# Interface mutations in a minibinder against a Roadblock/LAMTOR2 domain protein

A loop tryptophan stands at one edge of the binding site on the Roadblock/LAMTOR2 domain-containing protein of a Planctomycetota bacterium. The site also takes in a largely nonpolar helix face and an exposed β-strand, which pairs with the first strand of a 69-residue minibinder. All structures and outcomes here are computed, so each ranking reflects a predicted interface and not an experiment.

Target sequence: MIDILQALNQAPGIKGSMIVTEDGLVVQEDLGPTLDKETVSALSANIIMTTKRMISKLGWKTFKRYILSAAYGRIVLHDLNGPFLVVVTDMNIKVDQILIEIASAAKKFQKKKQISG

Starting binder sequence: ESAYARFVKRYPKIFVELFRGDPGEGDDPDALLVFDLRTNRAEVIGESTPERPLSREDFEAIKQRYLNQ

Backbone model:
Amino acid sequence: MIDILQALNQAPGIKGSMIVTEDGLVVQEDLGPTLDKETVSALSANIIMTTKRMISKLGWKTFKRYILSAAYGRIVLHDLNGPFLVVVTDMNIKVDQILIEIASAAKKFQKKKQISG
Amino acid sequence: ESAYARFVKRYPKIFVELFRGDPGEGDDPDALLVFDLRTNRAEVIGESTPERPLSREDFEAIKQRYLNQ
């Protein structure tokens, strides 16, 4: 689990990553020294809860990812079929490249969970 | 005062781009929300559909219009 986060964080433009539950419990983190764990986890929980209500209003069956954008950078949340992979990135990184890296890490996490359990 | 409370004071509203599926060759958002962190409420300000597809450029323009009102 932590090895997947460590490998992901080596990609250019990724500042840190973590695994959180829908309600904001941190399962694992590799956020580094510049990111505040409380802020990232609380923001993630609030976004996840509210967005699930909005997805229903849009008539969507499922969703996989969100991207939050602000002056501090981007936060990408990727659904792991229960928990979420949360990745903080620089604003100037191409979104399509970073989403492919995040999706690859998400697949590794799901494979590792299946094998170990 | 918590770090999160300080964050919300500085950034009370944020944009959230939603993506329905797995990554593909293009990563245009499927919807754009404005999320008010003070109230935990959101508003849909853009939605891409097969009938009216929106590009990332279109969503950036929507963000700018919102900021200018």

Each candidate is made from the baseline, the best design so far, and compared with it. Mutations are always in the binder and carry forward only when a candidate becomes the baseline.

## L33A/L37I/R41K

In the binder, Leu33 of strand 2 touches target Met54, the loop residue Leu37 touches target Leu43, and Arg41 of strand 3 has no steady partner. The candidate ranks lower.

Ala33 and Ile37 keep the same partners and Lys41 grazes target Thr50, but binder Tyr4 and Val16 lose target Leu43 and Ile47, respectively. Looser packing along the target helix may be the cause, though no single mutation can be blamed.

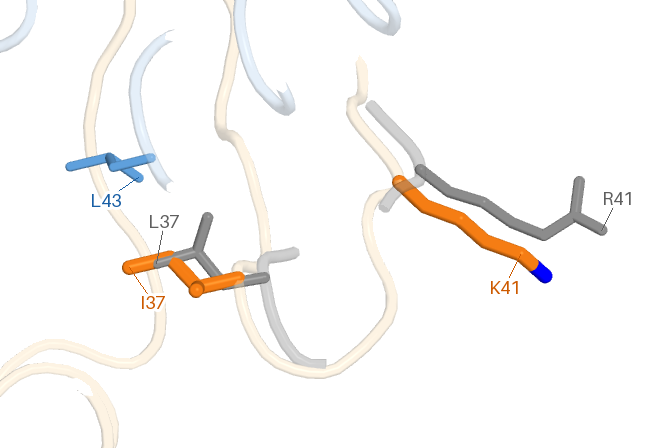
L37I and R41K are shown with target Leu43, with old side chains in gray, new ones in orange and the target in blue. Throughout, dashed lines are the polar contacts of just the one model drawn; the text counts only contacts that most of the models share.

## I14V/D27S

Binder Ile14, in strand 1, rests against target Leu68, while the loop residue Asp27 lies against target Asp96. The ranking is essentially unchanged.

Val14 only brushes target Leu68 and Ala70, and Ser27 hydrogen-bonds to Asp96. Relief of charge repulsion may offset the thinner packing, or both changes may matter little.

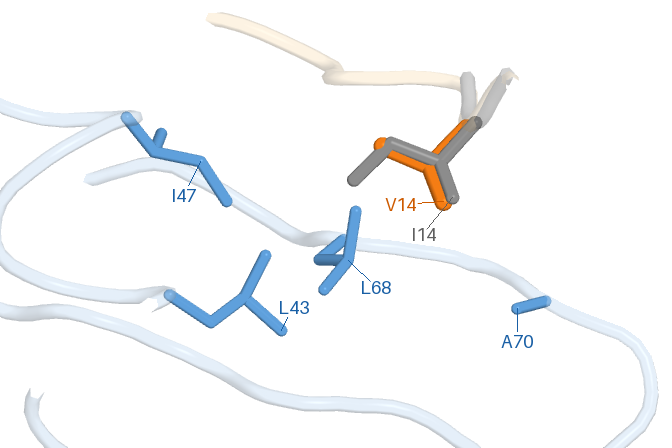
I14V is shown among target Leu43, Ile47, Leu68 and Ala70.

## G21P

Gly21, in a binder loop, makes a backbone hydrogen bond to target Arg65. With proline, the design ranks about level with the baseline.

Pro21 meets target Thr62 and Phe63 instead, while binder Pro23 leaves target Arg65, Leu99 and Ala103. The loop appears to trade contacts of similar worth.

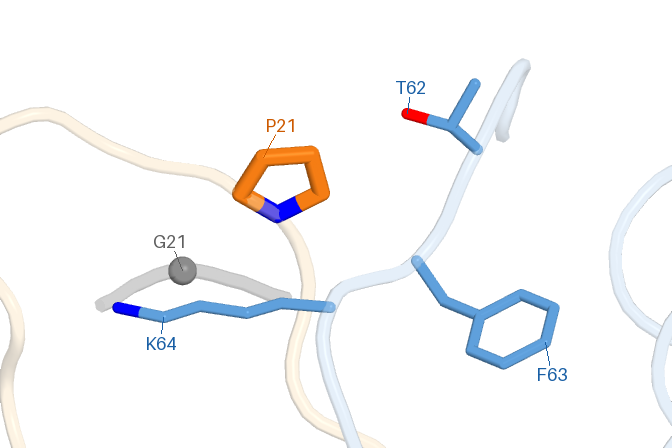
G21P is shown with target Thr62, Phe63 and Lys64.

## Y4W/F19Y

Tyr4 of binder helix 1 touches target Thr39, Ala42 and Leu43 and hydrogen-bonds to Asn46. Phe19 of strand 1 pairs with the backbone of target Lys64 and Arg65 and lies over Arg65 and Ile67. Together the mutations rank lower.

Tyr19 keeps those contacts, but Trp4 retains only Ala42 and Leu43, and binder Gly21 loses its bond to Arg65. The missing Asn46 hydrogen bond is a plausible cause, although it is not isolated.

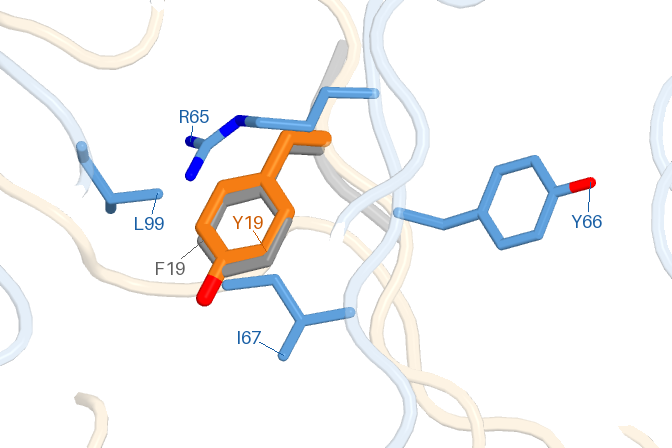
F19Y is shown with target Arg65, Tyr66, Ile67 and Leu99.

## R20E

Binder Arg20, in the loop after strand 1, leans on target Trp60. Reversing its charge leaves the ranking about where it was.

Glu20 touches target Lys61 and Phe63 and forms a salt bridge with the lysine, while binder Leu33 picks up Trp60. A salt bridge open to water often adds little, which may apply here.

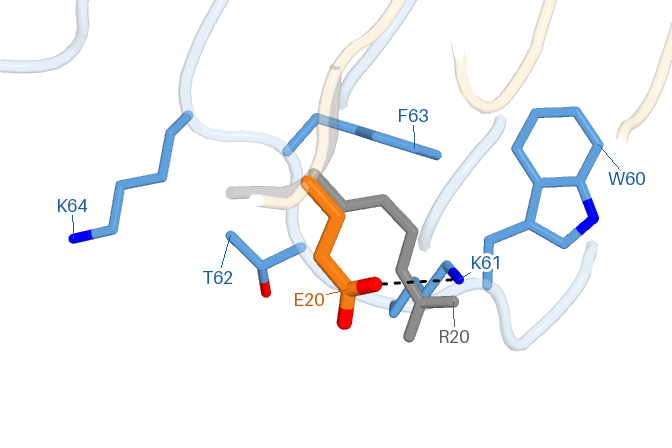
R20E is shown with the target stretch from Trp60 to Lys64.

## Y4K/L18A/N40D

Binder Tyr4 sits on the target helix and bonds to its Asn46, and Leu18 of strand 1 contacts target Thr51, Trp60 and Tyr66. Asn40 of strand 3 skims target Asn46, Thr50 and Arg53. This combination ranks below the baseline.

Lys4 and Asp40 make only backbone hydrogen bonds, to target Thr39 and Thr50 respectively, and Ala18 touches target Phe63 and Tyr66. Removing an aromatic ring and a leucine together probably leaves less nonpolar surface buried.

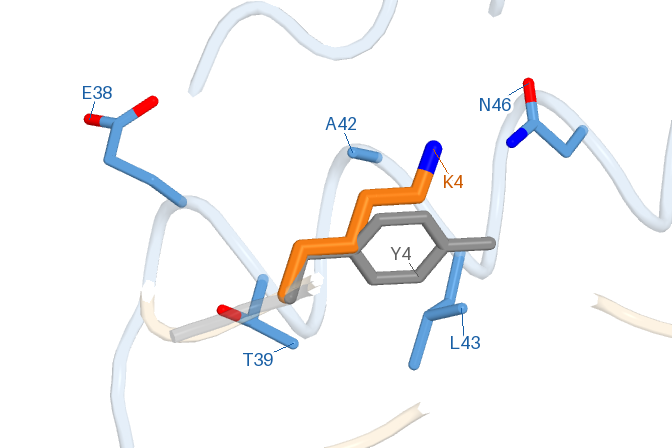
Y4K is shown with target Glu38, Thr39, Ala42, Leu43 and Asn46.

## A31L

Ala31, in binder strand 2, touches target Trp60. The leucine variant ranks far higher and becomes the baseline.

Leu31 reaches both Trp60 and Phe63 of the target. Elsewhere, binder Ile14 gains target Ala70 and binder Pro23 loses target Leu99. The larger aliphatic side chain probably fills space beside the aromatic rings that a methyl group cannot reach, shielding them from water.

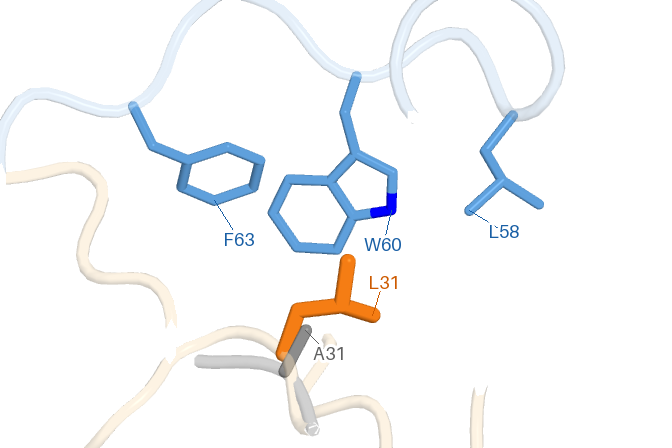
A31L is shown with target Leu58, Trp60 and Phe63.

## I14Y

Binder Ile14 now nestles among target Ile47, Leu68 and Ala70. Tyrosine in its place ranks lower.

Tyr14 keeps Leu68 and Ala70 but exchanges Ile47 for Leu43. Binder Val16 also loses Ile47, and binder Arg56 loses target Val95. Since valine was tolerated alongside D27S, the likely problem is excess bulk or a polar hydroxyl in this nonpolar patch.

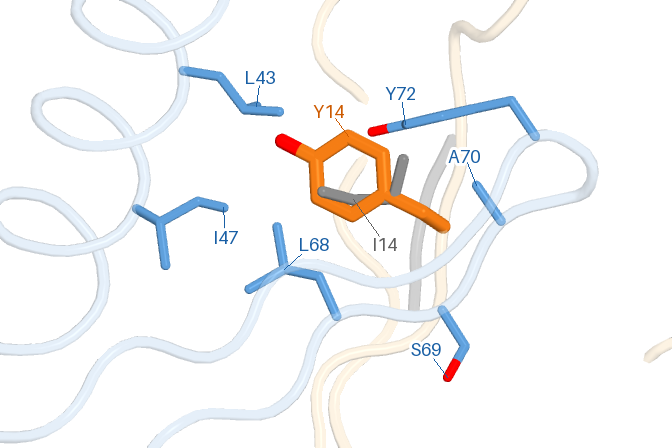
I14Y is shown with target Leu43, Ile47, Leu68, Ala70 and Tyr72.

## R10K/F19L/P29R

Neither Arg10 of binder helix 1 nor the loop residue Pro29 holds a steady target contact. Binder Phe19 pairs with the target strand and covers its Arg65 and Ile67. The candidate ranks higher, and all three mutations enter the baseline.

Leu19 gives up the backbone bond to target Lys64, keeps Arg65 and Ile67, and adds Leu99. Arg29 lies against target Trp60 and Phe63, while Lys10 has no steady partner. Binder Arg20 gains a backbone hydrogen bond to Arg65, and binder Asp27 engages target Lys61. A better fit at 19 or more cover for the aromatic loop could explain the gain, but the credit cannot be divided.

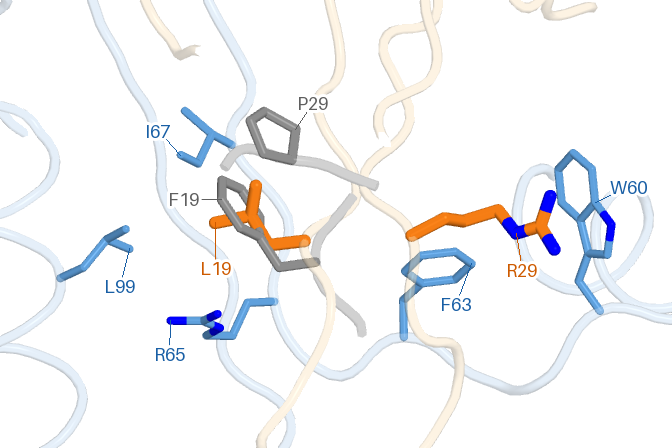
F19L and P29R are shown with target Trp60, Phe63, Arg65, Ile67 and Leu99.

## A3G/F7Y/F15K

In binder helix 1, Ala3 makes a backbone hydrogen bond to target Thr39, and Phe7 touches target Thr39, Leu43 and Tyr72. Phe15 of strand 1 pairs with the backbone of target Ser69. The result ranks far lower.

Gly3 adds a backbone bond to target Glu38, Tyr7 adds a bond to the backbone of target Ala71, and Lys15 keeps the strand pairing. However, the binder shifts, and its Tyr11, Val16 and Leu18 lose target Tyr72, Ile47 and Ile55, respectively. That displacement seems to outweigh the added bonds.

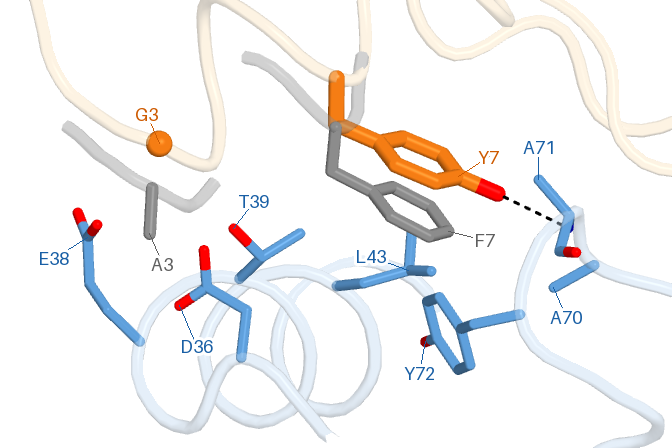
F7Y and A3G are shown with target Glu38, Thr39, Leu43, Ala71 and Tyr72.

## V16A/L18F

On the same face of binder strand 1, Val16 contacts target Ile47 and Leu68, and Leu18 contacts target Ile55, Phe63 and Tyr66. The pair ranks far below the baseline.

Ala16 scarcely reaches the target strand, and Phe18 keeps only Phe63 and Tyr66. The binder moves, losing the contact of its Leu19 with target Leu99 and hydrogen bonds from its Arg20 and Asp27. Extra bulk at one position apparently cannot make up for a gap at the other.

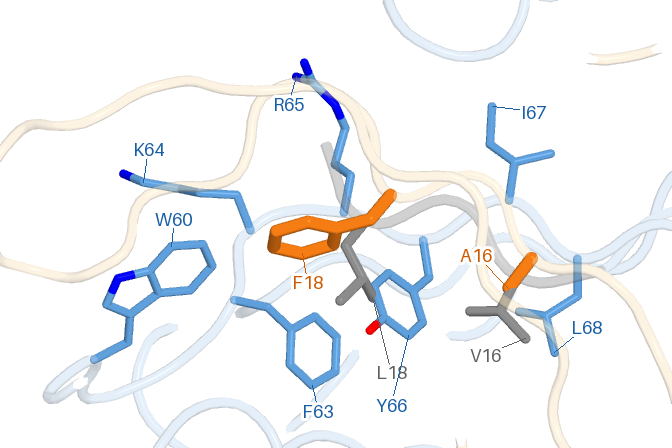
L18F and V16A are shown with target Trp60, Phe63, Tyr66, Ile67 and Leu68.

## F7Y/F15K

Binder Phe7 lies among target Thr39, Leu43 and Tyr72, and binder Phe15 meets target Ser69 through its backbone. This candidate also ranks far lower.

Tyr7 again bonds to target Ala71 and Lys15 stays paired, but the binder shifts and its Ile14 and Val16 both lose target Ile47. The drop therefore does not require A3G.

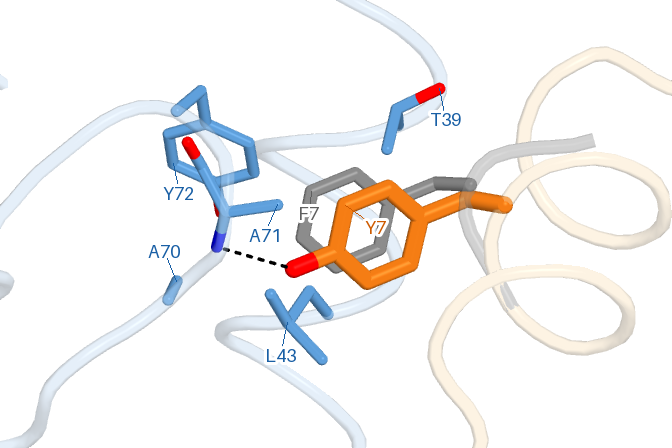
F7Y is shown with target Thr39, Leu43, Ala70, Ala71 and Tyr72.

## A3G/F7Y

Both mutations fall in binder helix 1, where Ala3 bonds to target Thr39 and Phe7 touches target Thr39, Leu43 and Tyr72. The design ranks higher and takes over as the baseline.

Gly3 keeps the Thr39 bond. Tyr7 exchanges Leu43 for target Ala71 and hydrogen-bonds to its backbone, a plausible source of the gain, though neither mutation is tested alone.

A3G/F7Y/F15K differs from this design only by F15K, which implicates the lysine in the large drops. The contacts at position 15 do not explain why, since the backbone pairing survives. Phe15 may instead support the binder's own fold.

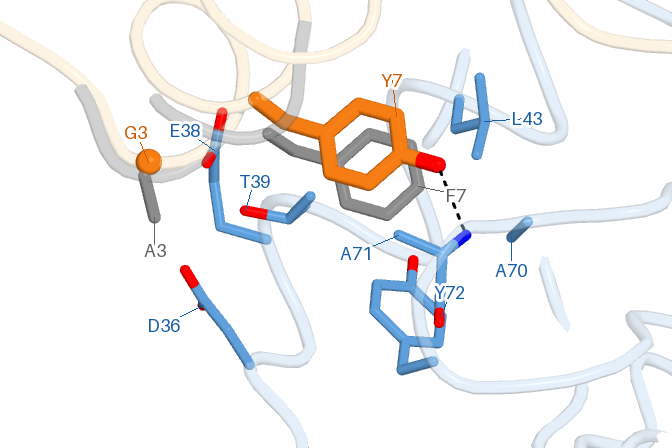
F7Y and A3G are shown with target Asp36, Thr39, Leu43, Ala71 and Tyr72.

## S2L/E17M/R29M

In the binder's loops, Ser2 grazes target Glu38, and Arg29 now only brushes target Trp60 and Phe63. Glu17 of strand 1 pairs with the backbone of target Ile67 and forms a salt bridge with target Arg74. The candidate ranks far lower.

The binder cannot be placed reliably, so no new contacts can be described. Methionine cannot form the salt bridge, which makes E17M a suspect, but the other mutations may contribute.

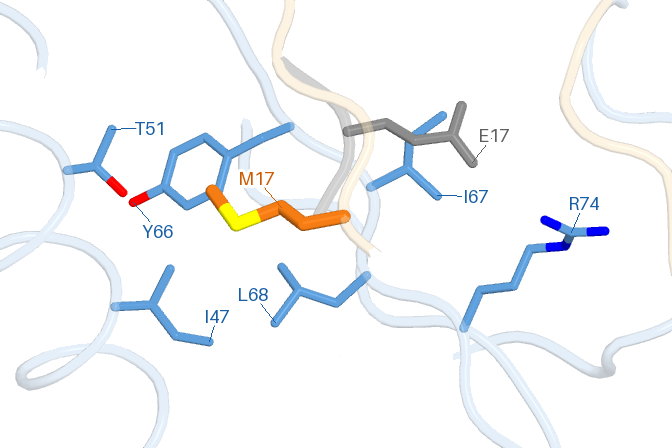
E17M is shown with target Tyr66, Ile67, Leu68 and Arg74.

## L18V

Binder Leu18 now sits among target Thr51, Phe63 and Tyr66. Shortened to valine, it gives a lower-ranking design.

Val18 no longer reaches Thr51. Binder Asp27 loses contacts with target Lys61 and Thr62, and binder Val44 leaves target Trp60 as Arg29 settles against it. Candidates carrying alanine or phenylalanine here also fell, alongside other mutations, so leucine's length and shape seem to suit this pocket.

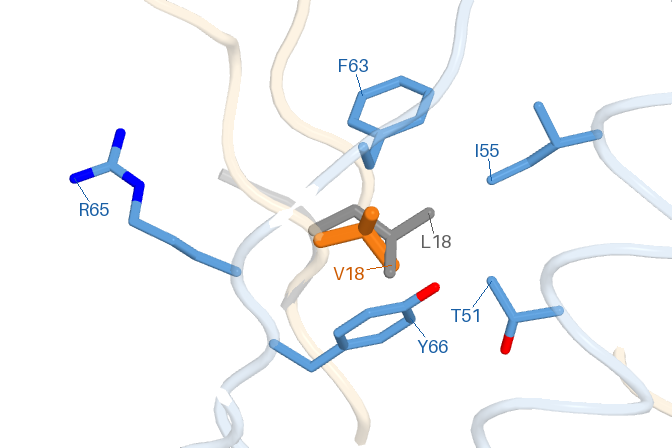
L18V is shown with target Thr51, Ile55, Phe63, Arg65 and Tyr66.

## G3N/L37Q

Binder Gly3 makes a backbone hydrogen bond to target Thr39, and binder Leu37 covers target Leu43. The double mutation ranks lower.

Asn3 bonds to target Asp36 instead, and Gln37 makes only glancing contact with Leu43. Losing nonpolar cover over that leucine is a likely cost, although the two effects are not separated.

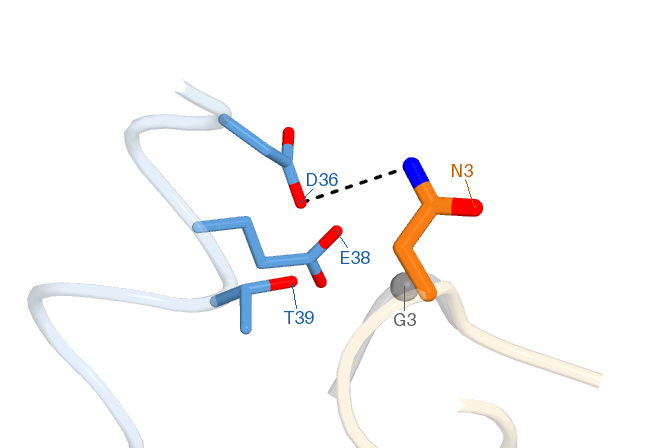
G3N is shown with target Asp36, Glu38 and Thr39.

## R20Y

In this baseline, binder Arg20 makes a backbone hydrogen bond to target Arg65. The tyrosine variant ranks far lower.

Tyr20 lies against target Lys61 and Phe63, and binder Asp27 loses contacts with both, along with its backbone bond to Thr62. New contacts from binder residues 21 to 23 to target Lys64 and Arg65 do not compensate. The ring probably displaces Asp27. Glu20 touched the same residues without penalty, but before Asp27 had engaged this loop.

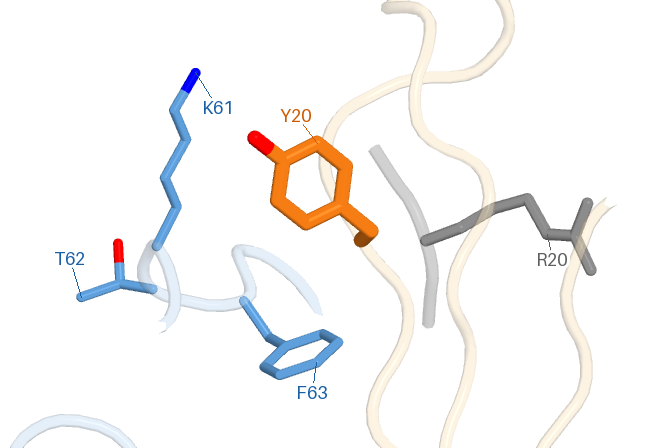
R20Y is shown with target Lys61, Thr62 and Phe63.

## A3G/F7Y/R10K/F19L/P29R/A31L

The best design overall combines these mutations. It ranks far higher than the starting binder, and its interface is predicted with confidence.

Final binder sequence: ESGYARYVKKYPKIFVELLRGDPGEGDDRDLLLVFDLRTNRAEVIGESTPERPLSREDFEAIKQRYLNQ

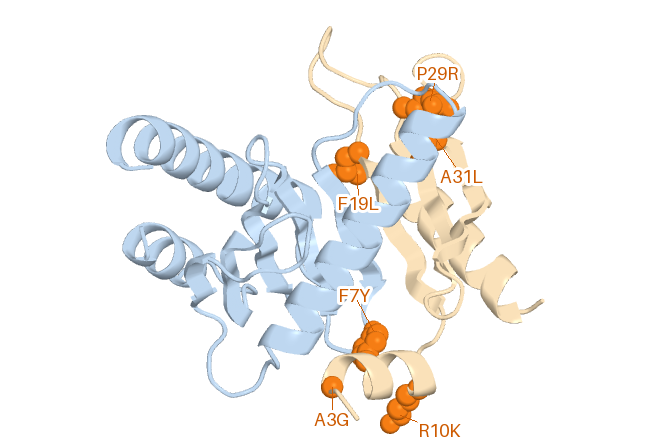
The final complex is shown with the target in pale blue, the binder in pale orange and the side chains that differ from the start as orange spheres.

## What the predictions favor

The predictions favor a binder strand whose backbone, at positions 15, 17 and 19, pairs with target Ser69, Ile67 and Arg65. Medium aliphatic side chains suit the face it turns toward the target helix: Ile14 and Val16 near target Leu43, Ile47 and Leu68, and Leu18 among target Thr51, Phe63 and Tyr66. The clearest single gain comes from leucine at binder position 31, against target Trp60 and Phe63.

Other preferences rest on grouped mutations and are less certain. They include binder tyrosines at 4 and 7 that hydrogen-bond to target Asn46 and Ala71, leucines at 19 and 37 against target Leu99 and Leu43, and glutamate at 17 opposite target Arg74.

The predictions disfavor lysine in place of binder Phe15, tyrosine at 14, a shorter side chain at 18, and tyrosine at 20 once Asp27 holds the target loop. Added polar contacts appear to count for little when they come with a shifted binder or looser nonpolar packing.